The target is an Hpt domain protein from Clostridia, with the sequence: MDSEVLKNAGIDFERGVARFLGDRRLYESILVNFLSDNTFAQAKEALKNENYINLYECVHMLKGVAGNTDMIKLYCSTGVLCDYLRKWDNIDSYMIIPLFREVEEAYYSVMLGIVTAKEA

The starting binder is a nanobody (VHH), with the sequence: QVQLQESGGGLVQPGGSLRLSCAASGFTLSIQEMNWVRQAPEKGLEWVSAIEPINSGTYYKDSVKGRFTVSRDNAKNTLYLQMNSLKPEDAAQYYCAKGILLPGDDFDYRGQGTQVTVSS

Modelled complex:
């Protein structure tokens, strides 16, 4: 896969390969498998249905995947949203929207980056 | 020119099924988030379902989950909504829409709609 395309998409490819003990092919397969991940769709569903418990669970799951695969922008944006959602007793949907848009932008950047780098 | 043309509405009995179609032109469906929304008489637009770009992840309003299935045919550039177990409260004008679905968002484009009527 093209590492510069991945880097521009918010994926630190060199750190990712190092995290998997230099196994480049394993790391690349994990990135490609992320294309089949439905957690973000479930997060959108939760948000649209105002299910903030499930939204937190989905976003927390995305944060974990992003952190373990060095998707830096997705990790940071999901972290910020998780921190807000942990407040539970004062959730304002208007405060969630801009934070979720940051997650959405980072997620689709990663998705497009993987597709583009895979085809190169 | 982005154009969307909905079809497949009609009159059905409670518990019946319909399949809506949305033919798209002027853009590629597979790289856009696509949504179904509906409007009952004297009510605002209600989000129903969406399909993600790239991985085709789907998500639904809770009241239709398990009964409705959104899908697309990339070769025909056409979006579908399979509606099963229809209820009187599902009666509405149905629109497909190109764009992001967060609370308060306006849709970029939608068609003229197709009418779904559910009566005993």
């Amino acid at each position: 896969m093209d590492s510069e395309v991945l880097k521009n998409a918010g994926i630190d490819f060199e750190r990712g390969v190092a995290r998997f003990l230099g196994d480049r092919r394993l790391y690349e397969s994990i990135l490609v498998n992320f294309l089949s991940d439905n957690t973000f769709a479930q997060a959108k569903e939760a948000l649209k249905n105002e299910n903030y418990i499930n939204l937190y669970e989905c976003v927390h799951m995305l944060k974990g995947v992003a952190g373990n695969t060095d998707m830096i922008k997705l990790y940071c944006s999901t972290g910020v949203l998780c921190d807000y959602l942990r407040k539970w007793d004062n959730i304002d949907s208007y405060m969630i929207i801009p934070l979720f848009r940051e997650v959405e932008e980072a997620y689709y950047s990663v998705m497009l980056g993987i597709v583009t780098a895979k085809e190169a | 020119q982005v154009q969307l043309q909905e079809s497949g509405g009609g009159l059905v009995q409670p518990g019946g099924s319909l399949r809506l179609s949305c033919a798209a032109s002027g853009f590629t469906l597979s790289i856009q988030e696509m949504n179904w929304v509906r409007q009952a008489p004297e009510k605002g637009l209600e989000w129903v379902s969406a399909i993600e770009p790239i991985n085709s992840g789907t998500y639904y309003k809770d009241s239709v989950k398990g009964r409705f299935t959104v899908s697309r045919d990339n070769a025909k550039n056409t979006l579908y909504l399979q509606m099963n177990s229809l209820k009187p409260e599902d009666a509405a004008q149905y629109y497909c829409a190109k764009g992001i679905l967060l609370p308060g968002d306006d849709f970029d484009y939608r068609g003229q709609g197709t009418q779904v009527t559910v009566s005993s």

The site is largely helical. Target Lys44 forms salt bridges with binder Glu33 in CDR1 and Glu52 in CDR2, while binder Pro53 and Ile54 lie against target Tyr108 and Met111, respectively. In CDR3, binder Leu101, Leu102 and Pro103 meet target Lys48, Arg101 and Ile97, and the framework reaches target Glu45, Lys48 and Asn49. Numbering is sequential along each chain, not by an antibody scheme. All structures and effects on binding come from computation, not experiment.

## Mutant 1: L101D and L102W

Our model suggests that L101D with L102W enhances recognition of the target. Binder Asp101 replaces a nonpolar contact with a salt bridge and a backbone hydrogen bond to target Lys48. Where leucine met only target Arg101, the larger Trp102 also covers target Lys44, Leu47, Ile97 and Phe100. Either gain may offset the lost bridge between binder Glu52 and target Lys44. This mutant becomes the parent.

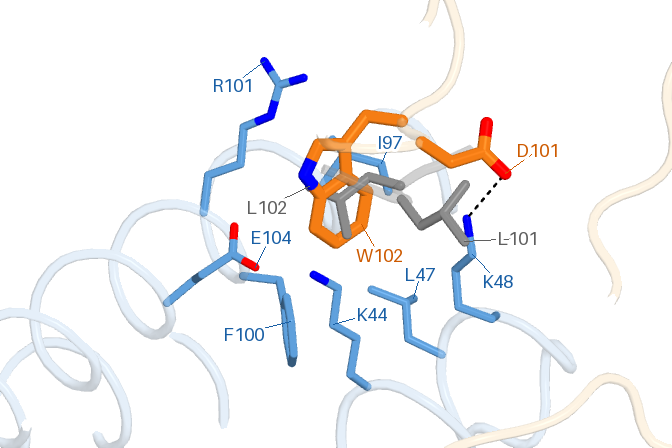
L101D and L102W near target Lys44, Lys48 and Arg101, with old side chains gray, new ones orange and target residues blue. In every panel, a dashed line is a polar contact in that particular model; the text counts only contacts that most of the models share.

## Mutant 2: I100A and W102D

Versus the parent, I100A with W102D is predicted to bind worse. Binder Asp102 pairs with target Arg101 but gives up the broad tryptophan contact, and Ala100 loses a marginal contact with target Glu104. Binder Asp101 and Asp105 also lose their salt bridges, although Glu52 regains its own. The new ion pairs apparently cannot cover these losses, and the parent is kept.

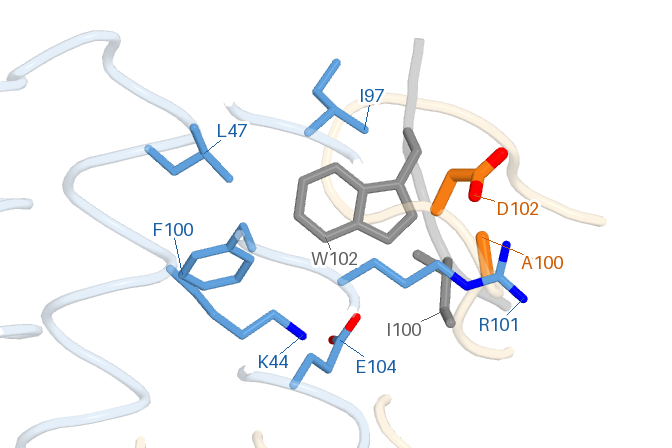
I100A and W102D near target Ile97, Arg101 and Glu104.

## Mutant 3: D101L and W102F

Carrying D101L and W102F, the modelled complex appears far less stable than the parent's. Binder Leu101 keeps the backbone hydrogen bond to target Lys48 but cannot form the salt bridge. The smaller ring of binder Phe102 reaches target Glu104 but misses Lys44 and Ile97. Both changes may contribute, and neither is retained.

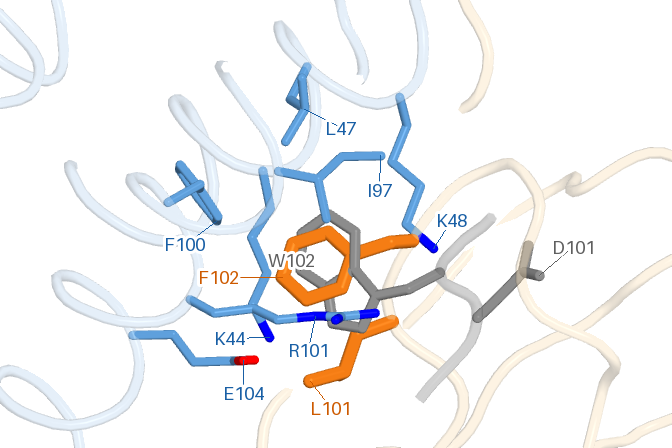
D101L and W102F near target Lys44, Lys48 and Ile97.

## Mutant 4: E52R and P103M

Our model suggests that E52R with P103M greatly hinders recognition. In the parent, which is kept, binder Glu52 rests on target Phe40 and Ala41, and Pro103 on target Ile97. The mutant cannot be placed reliably, so repulsion between the arginine and target Lys44 is only a possible cause.

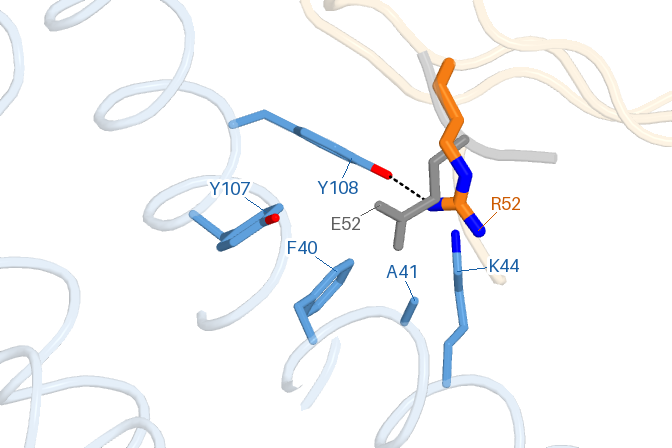
E52R near target Phe40, Ala41 and Lys44.

## Mutant 5: P53V and P103I

P53V with P103I is expected to bind far worse than the parent and is set aside. The two binder prolines contact target Tyr108 and Ile97, respectively, and no dependable arrangement emerges without them. Both replacements are hydrophobic, so the cost may lie in loop shape, which proline restrains.

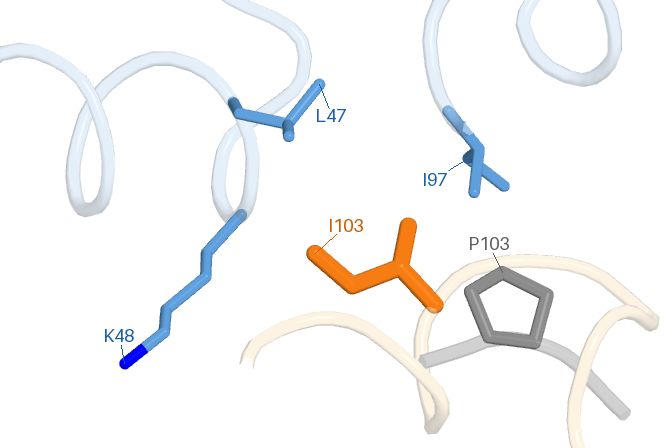
P103I near target Leu47, Lys48 and Ile97.

## Mutant 6: E33Q and Y59R

With E33Q and Y59R, the computed complex appears much less stable, and the parent stands. Binder Gln33 lacks the charge that paired with target Lys44, while Arg59 replaces a tyrosine that hydrogen-bonded to the same lysine. The new contacts are uncertain, but a more positive surface plausibly suits this region poorly.

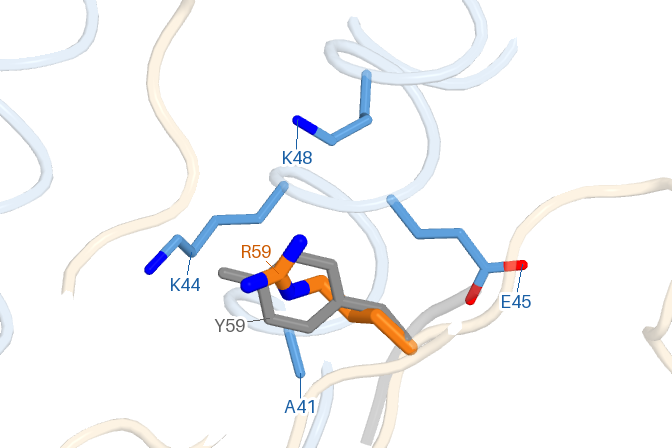
Y59R near target Lys44, Glu45 and Lys48.

## Mutant 7: E52D and I100L

Our model indicates that E52D with I100L hinders recognition. The shorter binder Asp52 trades contact with target Phe40 and Ala41 for a hydrogen bond to Tyr108. Binder Leu100 only grazes target Lys44 and Lys48, and Asp101 loses its bridge to the latter. The losses seem to outweigh the new bond, and the parent is unchanged.

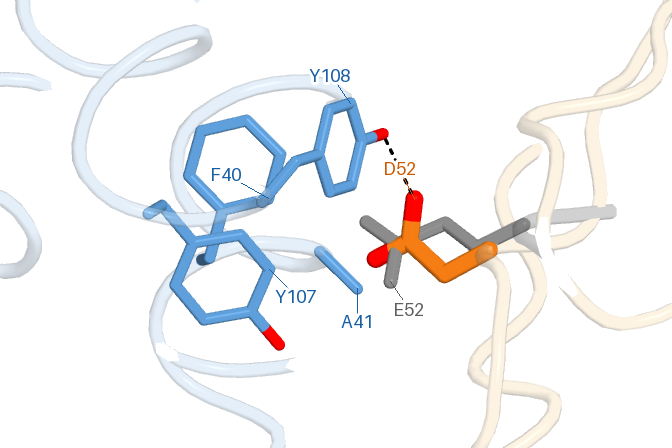
E52D near target Phe40, Ala41 and Tyr108.

## Mutant 8: E52D and P103T

Relative to the parent, E52D with P103T is predicted to bind worse and is dropped. Binder Asp52 leaves target Phe40 and Ala41 to engage Lys44 and Tyr108. Binder Thr103 loses the contact with target Ile97, and Asp101 and Asp105 lose their bridges to target Lys48 and Arg101. Disturbance of CDR3 may therefore cost more than CDR2 gains.

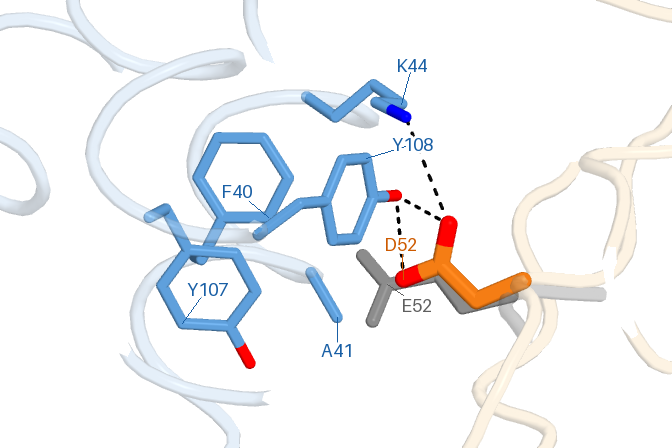
E52D near target Phe40, Lys44 and Tyr108.

## Mutant 9: I54V and T58F

Carrying I54V and T58F, the modelled complex appears far less stable. Valine shortens the binder side chain that meets target Met111, and phenylalanine adds bulk where threonine only brushed target Ala41 and Glu45. No reliable structure is available to explain so large an effect. The parent is retained.

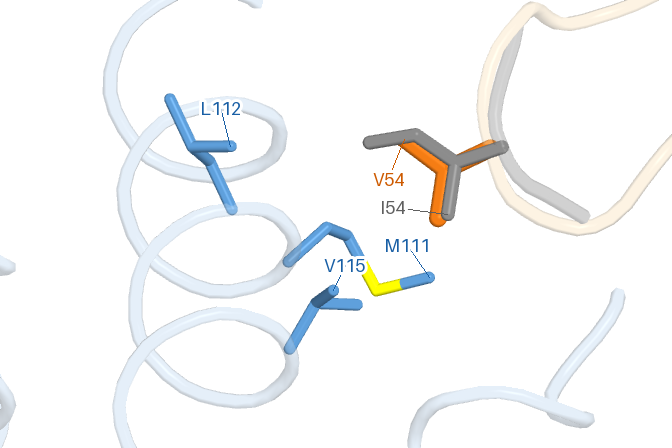
I54V near target Met111, Leu112 and Val115.

## Mutant 10: E33L and Y59T

Our model suggests that E33L with Y59T severely hinders recognition, so neither is kept. The binder loses the groups that gave target Lys44 a salt bridge and a hydrogen bond. The mutant's placement is unresolved, but as in mutant 6, stripping this lysine of partners is a plausible cause.

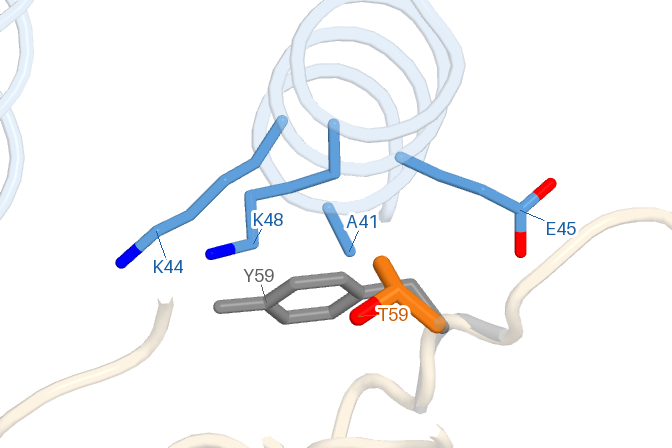
Y59T laid onto the parent's pose, near target Lys44, Glu45 and Lys48.

## Mutant 11: E52D and I54M

Versus the parent, E52D with I54M is expected to bind worse and is discarded. The binder shifts: its Asp52 engages target Lys44 and Tyr108 but approaches the like-charged Glu104, and its Met54 fails to hold target Met111. Binder Pro53 and Asn55 also lose contacts with target Tyr108, Tyr107 and Met111, which new contacts at target Lys48 apparently do not make up for.

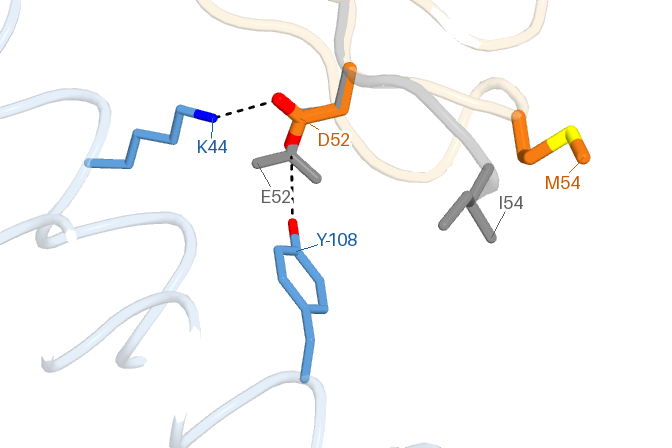
E52D and I54M near target Lys44 and Tyr108, with the parent laid onto the new pose.

## Mutant 12: E33K and W102D

With E33K and W102D, the computed complex appears much less stable, and its geometry is uncertain. Binder Lys33 reverses the charge facing target Lys44, and Asp102 removes the ring that spanned target Leu47, Ile97 and Phe100. Either could be damaging, and the parent stays.

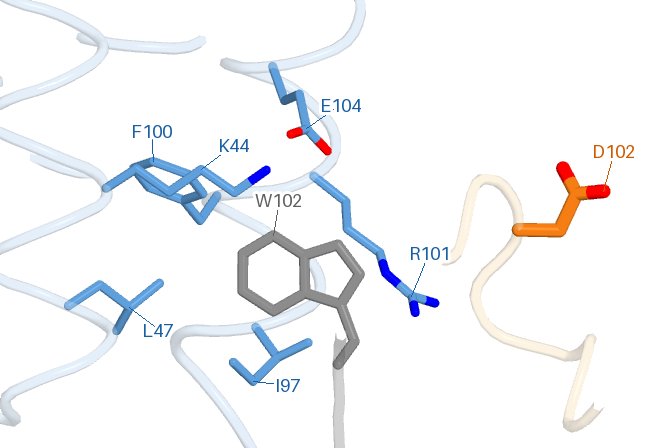
W102D laid onto the parent's pose, near target Leu47, Ile97 and Phe100.

## Mutant 13: E33W and E52Y

Our model indicates that E33W with E52Y strongly hinders recognition. The binder docks differently, with its Trp33 against target Phe20, Ile30, Asn68 and Thr69, and its Tyr52 meeting target Asp37 and Val65. Bulky aromatics may fit poorly where the two acids sat near target Lys44. The mutant is not carried forward.

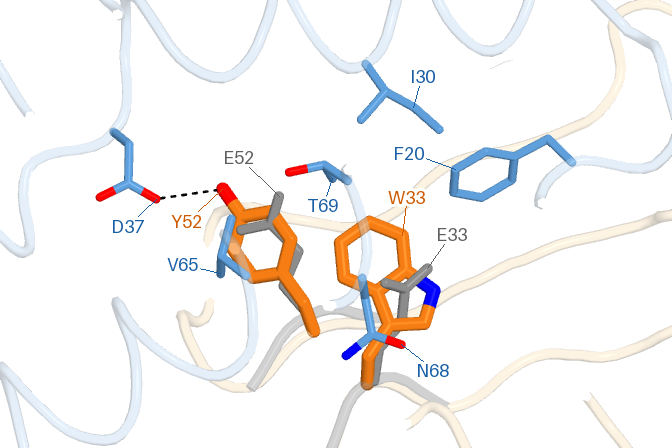
E33W and E52Y near target Phe20, Asp37 and Val65, with the parent laid onto the new pose.

## Mutant 14: E52D and W102L

E52D with W102L is predicted to bind far worse than the parent, which is kept. Both binder side chains shrink, and no trustworthy pose results. The other E52D mutants lose less, which suggests that leucine cannot replace the broad tryptophan surface, although W102L is not tested alone.

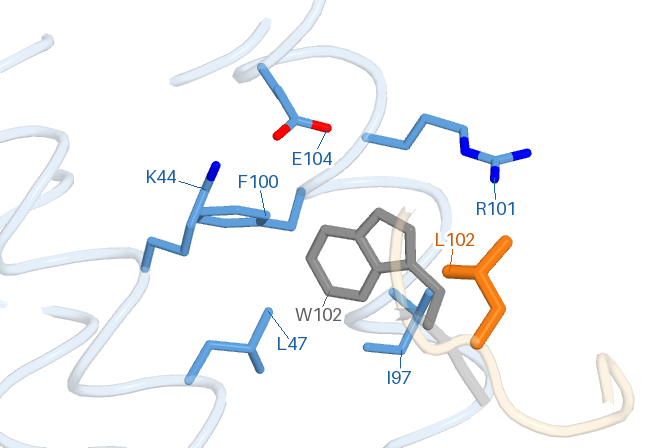
W102L near target Leu47, Ile97 and Phe100.

## Mutant 15: I100F and P103D

Carrying I100F and P103D, the modelled complex appears more stable. Binder Phe100 lightly touches target Lys48 instead of Glu104, and Asp103 skims target Lys48 and Ile97. Binder Glu52 regains its bridge to target Lys44 while leaving Phe40 and Ala41, and binder Tyr59 loses its hydrogen bond to that lysine. Added negative charge near target Lys48 may help, but these contacts do not clearly explain the gain. This mutant becomes the parent.

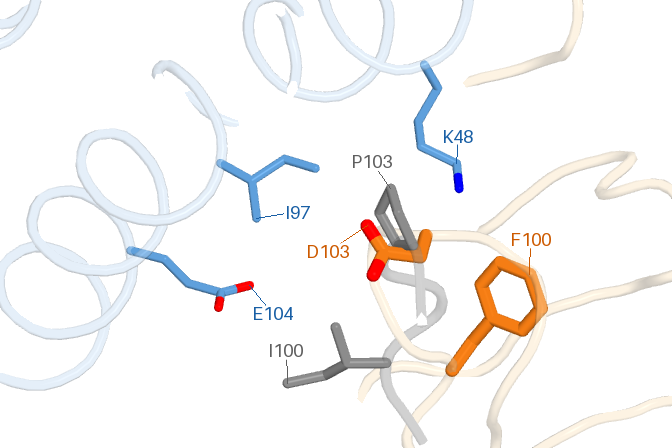
I100F and P103D near target Lys48, Ile97 and Glu104.

## Mutant 16: T58N and Y59E

Our model suggests that T58N with Y59E enhances recognition, and both substitutions are kept. Binder Glu59 preserves the tyrosine's contacts with target Ala41, Lys44 and Glu45 and adds a salt bridge to Lys48. That lysine also gains a bridge from binder Glu33 and a hydrogen bond from binder Asn35. Binder position 58 remains peripheral, so charge pairing is a plausible explanation, though neither substitution is isolated.

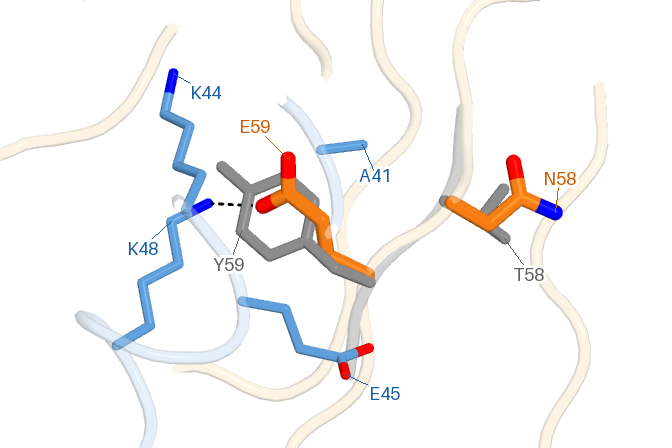
T58N and Y59E near target Ala41, Lys44, Glu45 and Lys48.

## Final design and target preferences

The best design is mutant 16, which carries T58N, Y59E, I100F, L101D, L102W and P103D: QVQLQESGGGLVQPGGSLRLSCAASGFTLSIQEMNWVRQAPEKGLEWVSAIEPINSGNEYKDSVKGRFTVSRDNAKNTLYLQMNSLKPEDAAQYYCAKGFDWDGDDFDYRGQGTQVTVSS

It is predicted to bind far better than the starting nanobody, and its interface is modelled with confidence.

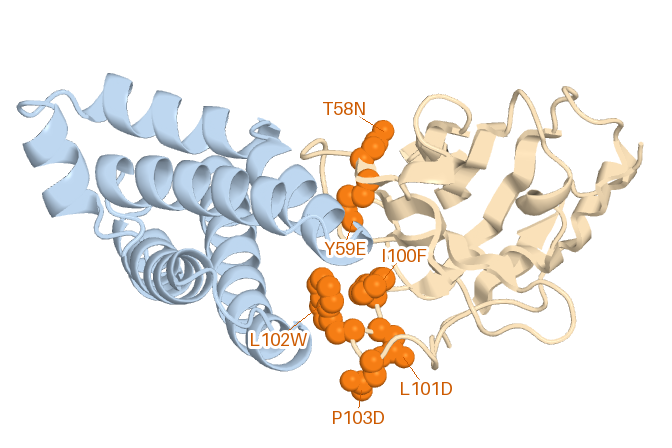
The final complex, with the target pale blue, the binder pale orange and side chains that differ from the start as orange spheres.

The predictions favor acidic side chains around target Lys44 and Lys48, supplied by glutamates at binder positions 33, 52 and 59. They also favor a large aromatic at binder position 102, where tryptophan covers target Leu47, Ile97 and Phe100 and hydrogen-bonds to Glu104. Binder Trp47 and Phe100 flank target Lys48, Pro53 rests on target Tyr108, and framework Tyr60, Asp62 and Lys65 make polar contacts around target Glu45 and Asn49. Binder Asp101 and Asp103 arrive in favorable pairs but hold no steady contact in the final model.

The predictions disfavor positive charge at binder positions 33, 52 and 59, loss of the acid at 33, shortening of Glu52 to aspartate, and smaller residues at 102. Because every mutant changes two residues, each of these preferences is an inference from paired substitutions.